Designing a minibinder against an ABM domain-containing protein from Massilia

The binder covers a surface near the C-terminus of the target, an ABM domain-containing protein from Massilia. This patch is a helical stretch rich in alanine and other nonpolar residues, together with the loop that follows it. The binder is an 84-residue helical bundle. Every structure and outcome here is a computed prediction, untested by experiment.

Target sequence: MPMMEWKSWDRRQEFAGRPILPGGARHCRTVAPPIRRKTMKPQVTIIATLYARAGQEAALAARMHQMSVESRKEAGCILYELQRSNDDPREFIMVEYWRDAEAVALHDASAHMAALVADLPALVDRPVAVRKYTPAG

Starting binder: MTLDELIEILEEAFEEVLEKHKGDERLKRVLRKMLPAIKKILRKMAKNPDADAEAEYQQYYQYLRRISSKLGEVMEIIYEELRQ

This is the structural model for those sequences.
């Protein structure tokens, strides 16, 4: 399968966020993508690595899903997705795309972030490792 | 410095953070719960080497330094004092 150039895929390829129904009236052939989709390129990417205490893997995952619900409500949040390591069932990352550094600062100062931090000692066996990235090209 | 003096410095830095966020009652409530938890951790660390307490302290530190550089500096100073 040929690999599509990432930059060319990232442009002008937005499609409507709703599935097109069979027989679709919205499909009068040439449906332009809705212009209101969140397609902004993130200026800050965060990878937060979490390591569950033994036996707390399911509890950590559930807690981080709750965090994801709150974080996705933030206007500056483009993506907030929990991933589990294929190699270690206790290792998770949160992949986060933020509009800019101000969005990250608001996230850090949020009540749901503080609540998560207060809950984490029972769930993780070491401090969360947080790394920030900007577009490289 | 004594542990009590270090805790007083920590409390002062915490109050500054609470004042900075005085319009957010949910955040203030959570932060106010963190302070006693951190004091308990500090008392454990001052008594004996405690890898779990140190890891928990580092967890709070890594978060709190992101919302207040002054609180982060205070927490670093306290940690260094307790290691000696």

At the outset, binder helix 2 lies against target Ala111, Ala114, Ala115 and Val117, while helix 3 reaches from target Asp108 to Pro127. Each trial applies several binder swaps to the current lead, the best design so far, and is judged against it.

Trial 1 is L27D+E56L. Binder Leu27 packs against target Ala111, and Glu56 against target Pro121. The variant ranks far worse, with no reliable placement on the target. A carboxylate beside an alanine methyl group is a plausible cause, though either swap could be responsible.

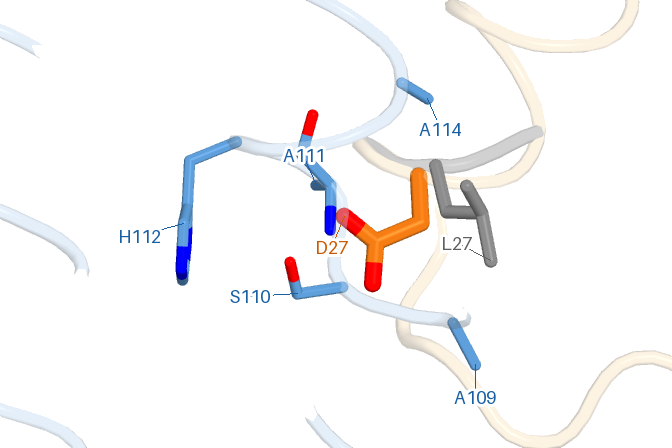
L27D overlaid on the earlier pose near target Ala109 and Ala111, with the old side chain gray, the new one orange and target residues blue. Dashes in these pictures mark polar contacts in a single prediction; the text goes by what most predictions agree on, which may be fewer bonds.

Trial 2, R26N+Y60E, replaces binder Arg26, which rests on target Ala111, and Tyr60, which covers target Val117. This is predicted to impair binding, and the docking becomes uncertain. Glutamate is probably a poor substitute for an aromatic ring over valine, but its effect is not isolated.

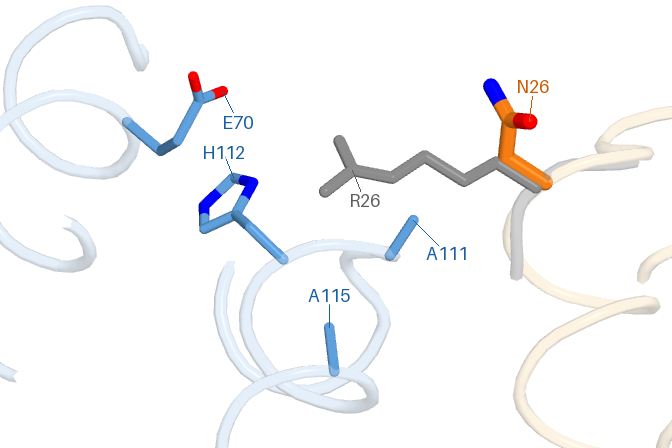
R26N overlaid on the earlier pose, with target Glu70, Ala111, His112 and Ala115.

In trial 3, D24N+I67F, the binder's loop residue Asp24 grazes target Ala109 and Ala111, and Ile67 packs against target Asp108. The pair is computed to be unfavorable. No dependable pose emerges, perhaps because phenylalanine is too bulky beside that aspartate.

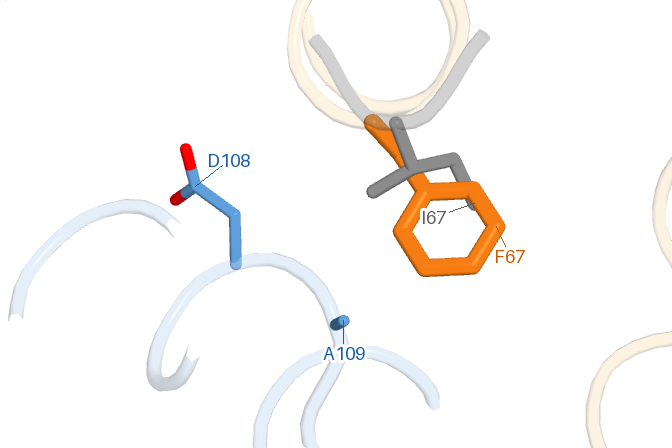
I67F overlaid on the earlier pose beside target Asp108 and Ala109.

Trial 4 is L3I+D24N+S69P. Binder Leu3 and Ser69 have no lasting target contact, and Asp24 again skims the two alanines. The ranking is about the same, so the starting design stays. Asn24 brushes target Ala109, and binder Leu27 moves from Ala111 to Ala109. Since D24N is tolerated here, I67F is the likelier problem in trial 3.

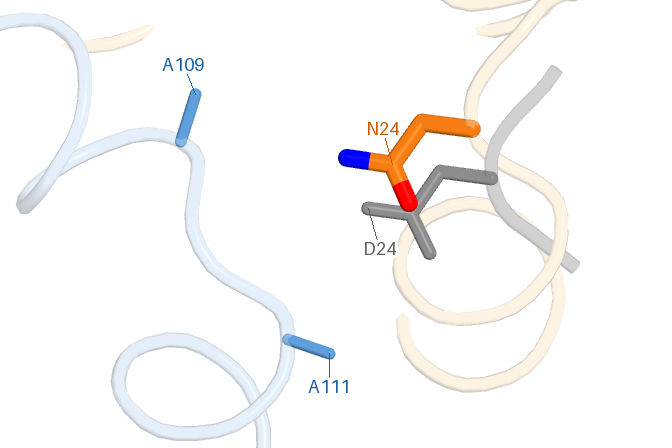
D24N beside target Ala109 and Ala111.

Trial 5 combines R26G+A55L+Q59I. Binder Arg26 leans on target Ala111, Ala55 just reaches target Pro127, and Gln59 packs on target Leu120 and Pro127 while hydrogen bonding to the Val128 backbone. The set is predicted to improve binding greatly and becomes the current lead. Leu55 spreads across target Asp125, Arg126 and Pro127, Ile59 sits on Leu120 and Pro121, and Gly26 only grazes Ala111. Binder Asp52 also gains a salt bridge with target Arg53. Added nonpolar packing probably outweighs the lost hydrogen bond, although no single swap can take the credit.

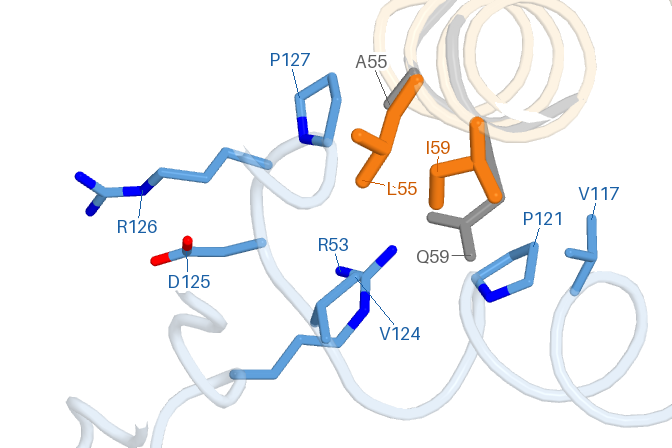
Q59I and A55L near target Pro121, Asp125, Arg126 and Pro127, with the old binder overlaid on the new pose.

Trial 6 is L55I+Y63I+R65H. Binder Leu55 covers the target loop from Asp125 to Pro127, and Arg65 makes no steady contact. Tyr63 packs on target Met113, Ala114 and Val117 and hydrogen bonds to the Asp108 backbone. The result ranks far worse, and the binder has no trustworthy pose. Isoleucine cannot supply tyrosine's hydroxyl, and at position 55 its branch near the backbone may fit the loop less well than leucine.

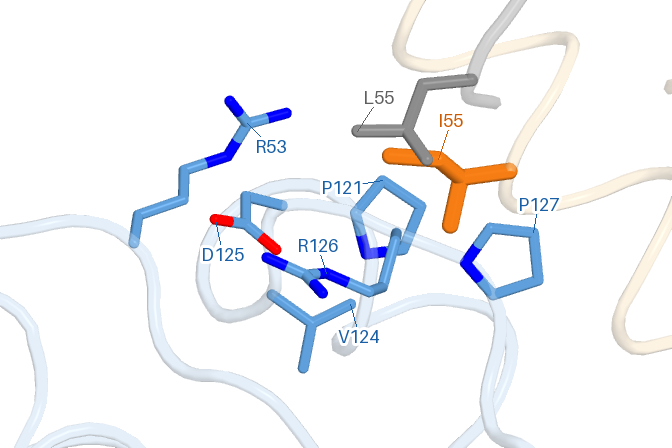
L55I with target Pro121, Val124, Asp125, Arg126 and Pro127.

Trial 7, I41A+Q62E, changes binder Ile41, which has no steady target contact, and Gln62, which brushes target Pro127. This is computed to be favorable, and both swaps enter the current lead. Ala41 stays off the target and Glu62 still only brushes Pro127, so the contacts leave the gain unexplained.

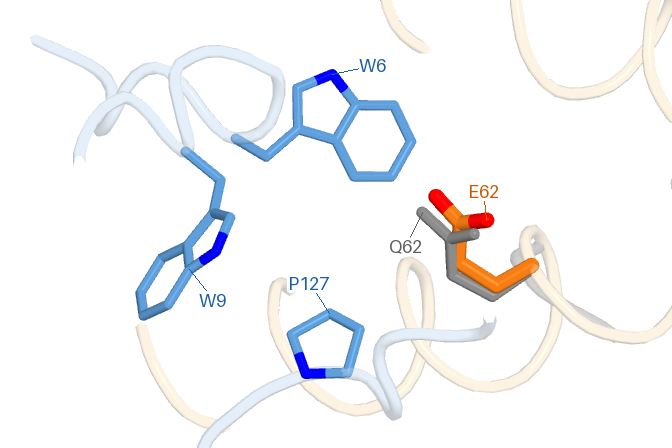
Q62E with target Trp6, Trp9 and Pro127.

For trial 8, L27F+Y63F, binder Leu27 starts against target Ala109 and Ala111, and Tyr63 has its usual packing and its bond to the target Asp108 backbone. Binding is predicted to be greatly impaired. The binder docks differently, and Phe27 has no steady contact. Phe63 keeps the packing but lacks the hydrogen bond, suggesting that the hydroxyl helps fix the pose, though the ring at position 27 may also disturb it.

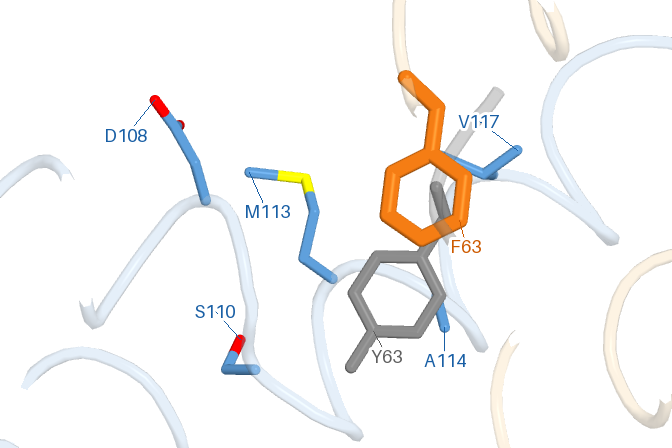
Y63F with target Asp108, Met113, Ala114 and Val117.

Trial 9 is E54L+Q58H+Y63L. Binder Glu54 skims target Met4, Gln58 packs on target Trp6 and Pro127, and Tyr63 spans target Asp108 to Val117. The variant ranks worse. Leu54 still skims Met4, and His58 adds target Trp9. Leu63 touches the same residues as tyrosine without the hydrogen bond, which again hints that packing alone is insufficient there.

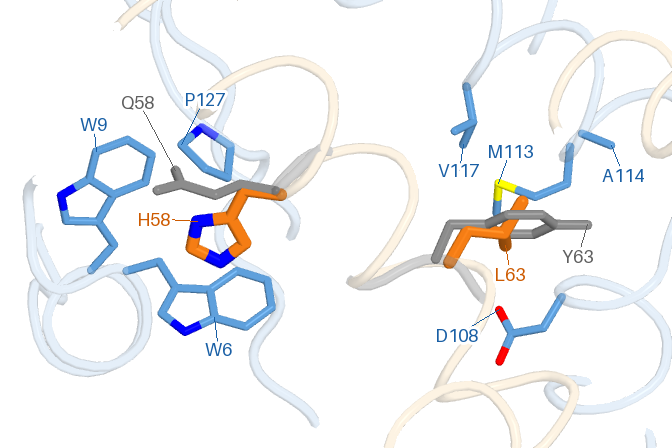
Y63L and Q58H with target Trp6, Trp9, Asp108, Met113, Val117 and Pro127.

In trial 10, H21M+Y57L, binder His21 lightly touches target Ala109, while Tyr57 has no regular partner on the target. The combination is computed to be unfavorable. Met21 loses the light contact and Leu57 picks up target Trp6. Binder Tyr63, though unchanged, loses its hydrogen bond to target Asp108, which may cost more than the new packing returns.

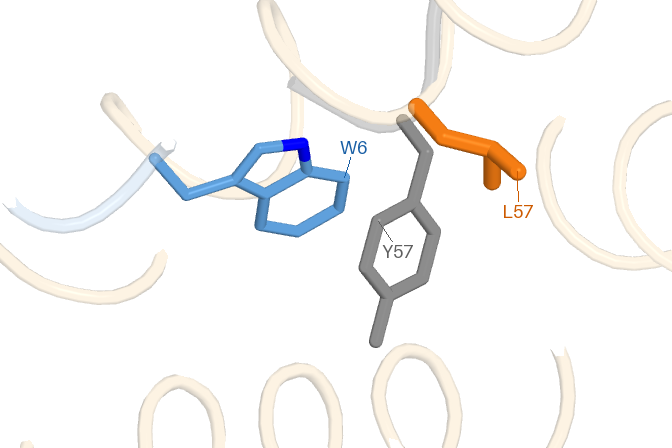
Y57L beside target Trp6.

Trial 11 pairs P49G+I59M. Binder Pro49 is a loop residue without steady target contact, and Ile59 packs on target Leu120 and Pro121. This is predicted to impair binding. Gly49 stays off the target, while Met59 extends to target Val124 and Pro127 as well. Methionine's flexibility may offset its wider reach, though the glycine could contribute.

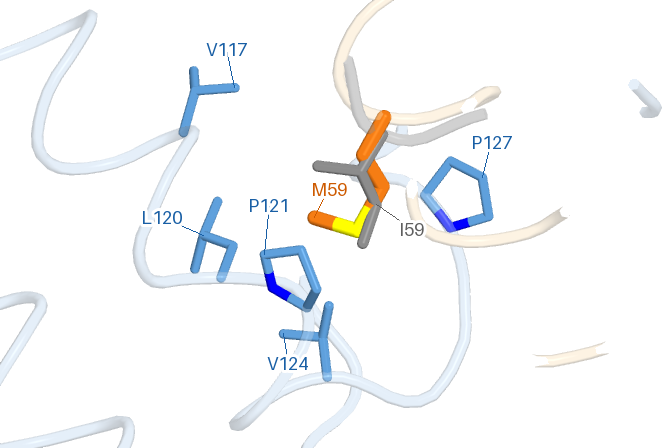
I59M with target Leu120, Pro121, Val124 and Pro127.

Trial 12, I59M+Y60Q, takes binder Ile59 off target Leu120 and Pro121, and Tyr60 off target Val117. It ranks far worse. The pose shifts, Met59 stretches to target Pro127 and Val128, and Gln60 only grazes Val117 and Ala118. Binder Val30 and Met34 both lose target Ala114. Since the drop exceeds that with Met59 in trial 11, the Tyr60 ring probably helps seat the helices.

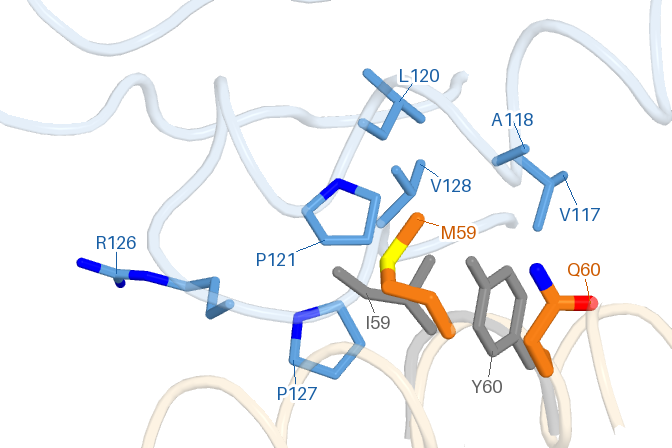
I59M and Y60Q with target Val117, Ala118, Leu120, Pro121 and Pro127.

Trial 13 is V30I+Q58E+L82Y. Binder Val30 lies on target Ala114 and Ala115, Gln58 on target Trp6 and Pro127, and Leu82 has no steady contact. Predicted binding is essentially unchanged, and the swaps are not kept. Ile30 covers the same alanines, Glu58 retains only Pro127, and Tyr82 stays clear. The alanine patch seems to accept either branched side chain.

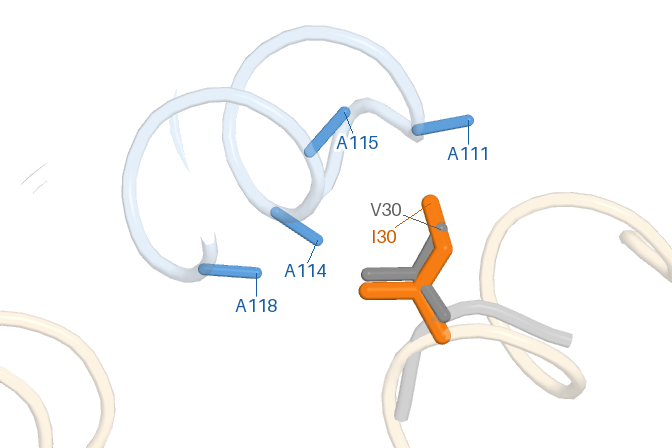
V30I with target Ala111, Ala114, Ala115 and Ala118.

Trial 14 brings D52Q+Q58L+I67H. Binder Asp52 forms the salt bridge with target Arg53, Gln58 packs on target Trp6 and Pro127, and Ile67 on target Asp108. The set is computed to be strongly unfavorable. Gln52 hydrogen bonds to Arg53 and the target Pro121 backbone, His67 bonds to the Asp108 backbone and touches Ala109, and Leu58 scarcely reaches Pro127. The new hydrogen bonds apparently fail to repay the lost charge pair and packing.

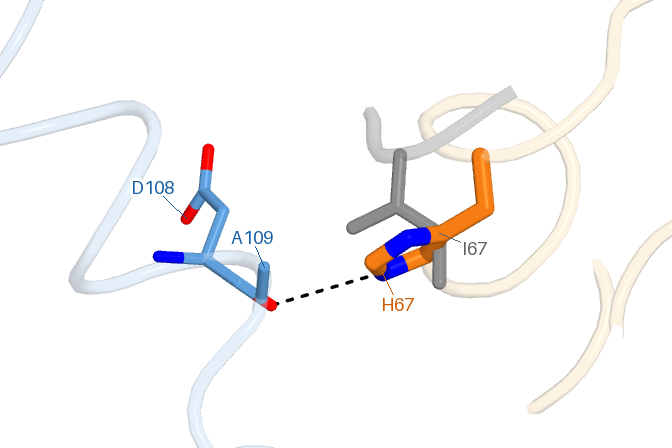
I67H beside target Asp108 and Ala109.

Trial 15 is D24N+P49G, both in binder loops. Asp24 skims target Ala109 and Ala111, and Pro49 has no steady contact. The pair ranks better and becomes the current lead. Asn24 hydrogen bonds to the target Ala109 backbone, while binder Leu27 gives up Ala111 and Met34 gives up Ala114. An amide can donate a hydrogen bond where a carboxylate cannot, which may explain the gain. However, D24N brought no such bond in trial 4, and Gly49, though off the target, may matter too.

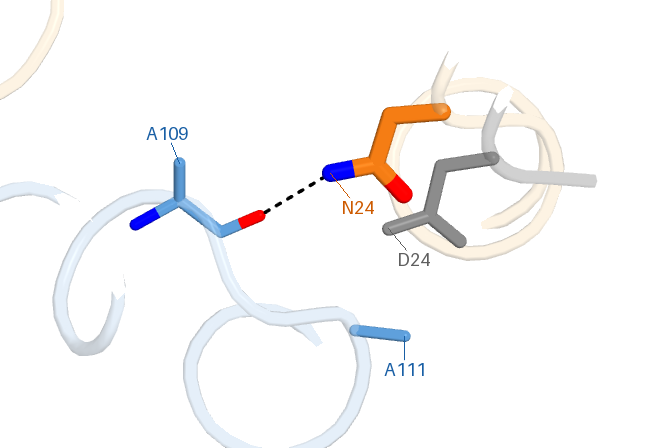
D24N with target Ala109 and Ala111.

In trial 16, E62W+R66S, binder Glu62 brushes target Pro127 and Arg66 forms a salt bridge with target Asp108. The swaps are predicted to impair binding. Trp62 finds no steady partner, Ser66 hardly reaches Asp108, and the pose shifts. Losing the charge pair is a likely reason, since serine is short and neutral.

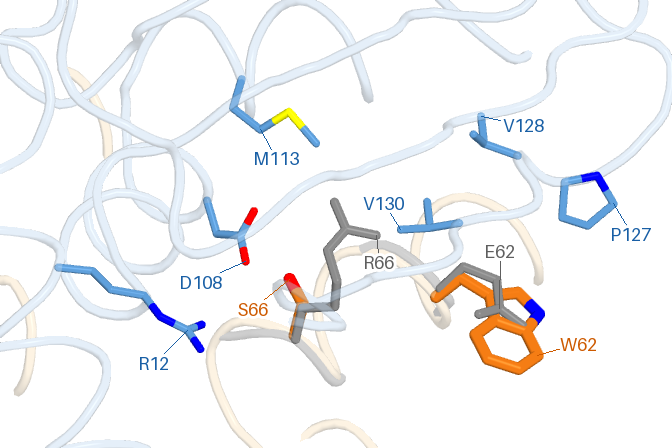
E62W and R66S with target Arg12, Asp108, Met113 and Pro127.

Trial 17 is E56A+I59V+Y61D. Binder Glu56 rests on target Pro121, Ile59 now covers target Leu120, Pro121 and Val124, and Tyr61 has no steady contact. This design ranks worse. Ala56 keeps Pro121 and Asp61 stays off the target, but Val59 falls short of Val124, and binder Leu55 loses target Pro127. Valine may be too small for this site.

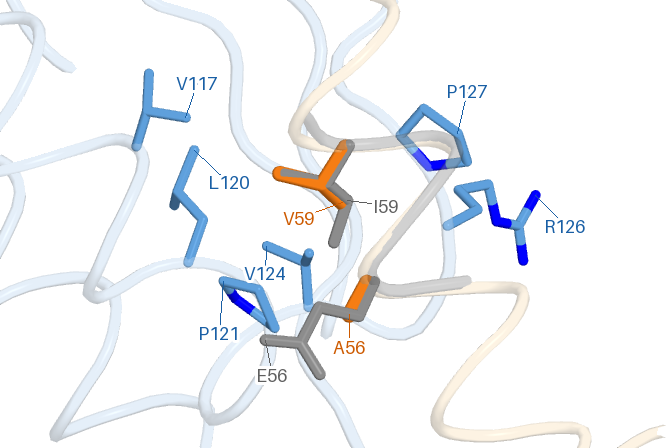
I59V and E56A with target Leu120, Pro121, Val124 and Pro127.

Trial 18, L55F+E56A, alters binder Leu55, on target Asp125 to Pro127, and Glu56, on target Pro121. The change is computed to be unfavorable. Phe55 adds target Pro121 and Val124, and Ala56 keeps Pro121, but binder Ile59 loses Val124 and the salt bridge from binder Asp52 to target Arg53 breaks. The ring may crowd its neighbors, although E56A, shared with trial 17, could also be at fault.

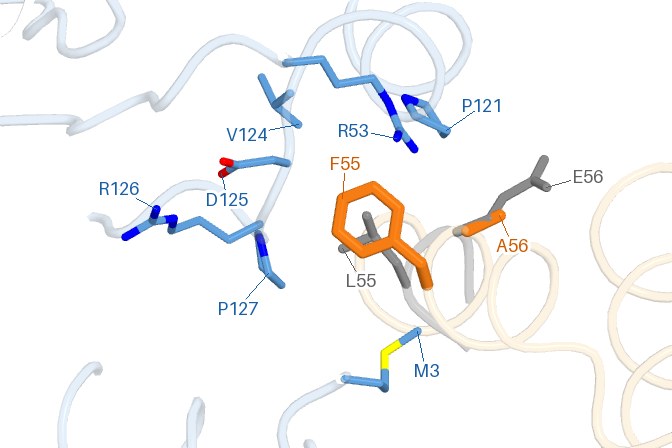
L55F and E56A with target Arg53, Pro121, Val124, Asp125 and Pro127.

The best design overall comes from trial 15 and carries D24N+R26G+I41A+P49G+A55L+Q59I+Q62E. It ranks far better than the start, and its interface is predicted with confidence.

Final binder: MTLDELIEILEEAFEEVLEKHKGNEGLKRVLRKMLPAIKKALRKMAKNGDADAELEYQIYYEYLRRISSKLGEVMEIIYEELRQ

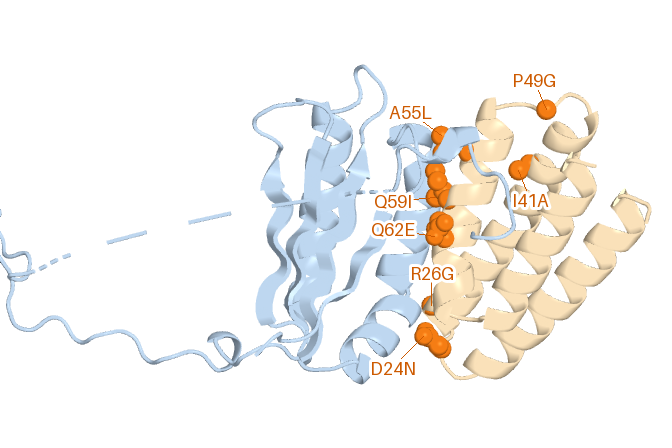
The final complex, with the target pale blue, the binder pale orange and side chains that differ from the start as orange spheres.

For this target, the predictions favor medium-sized aliphatic side chains over the stretch from Leu120 to Pro127, with leucine at binder position 55 and isoleucine at 59. They favor tyrosine at 60, covering target Val117, and at 63, where the ring packs on target Met113, Ala114 and Val117 and the hydroxyl reaches the Asp108 backbone. Salt bridges flank this core, from binder Asp52 to target Arg53 and from binder Arg66 to target Asp108. The target's alanines appear to suit leucine at binder 27 and valine or isoleucine at 30, with Asn24 bonding to the target Ala109 backbone.

The predictions argue against charged or bulky residues at binder 27, polar replacements for Tyr60, removing the Tyr63 hydroxyl, replacing Ile67 with a ring, and breaking either salt bridge. Larger side chains at 55 and 59 touch more of the target, yet those designs rank worse. Because the swaps always come in groups, each of these preferences remains an inference.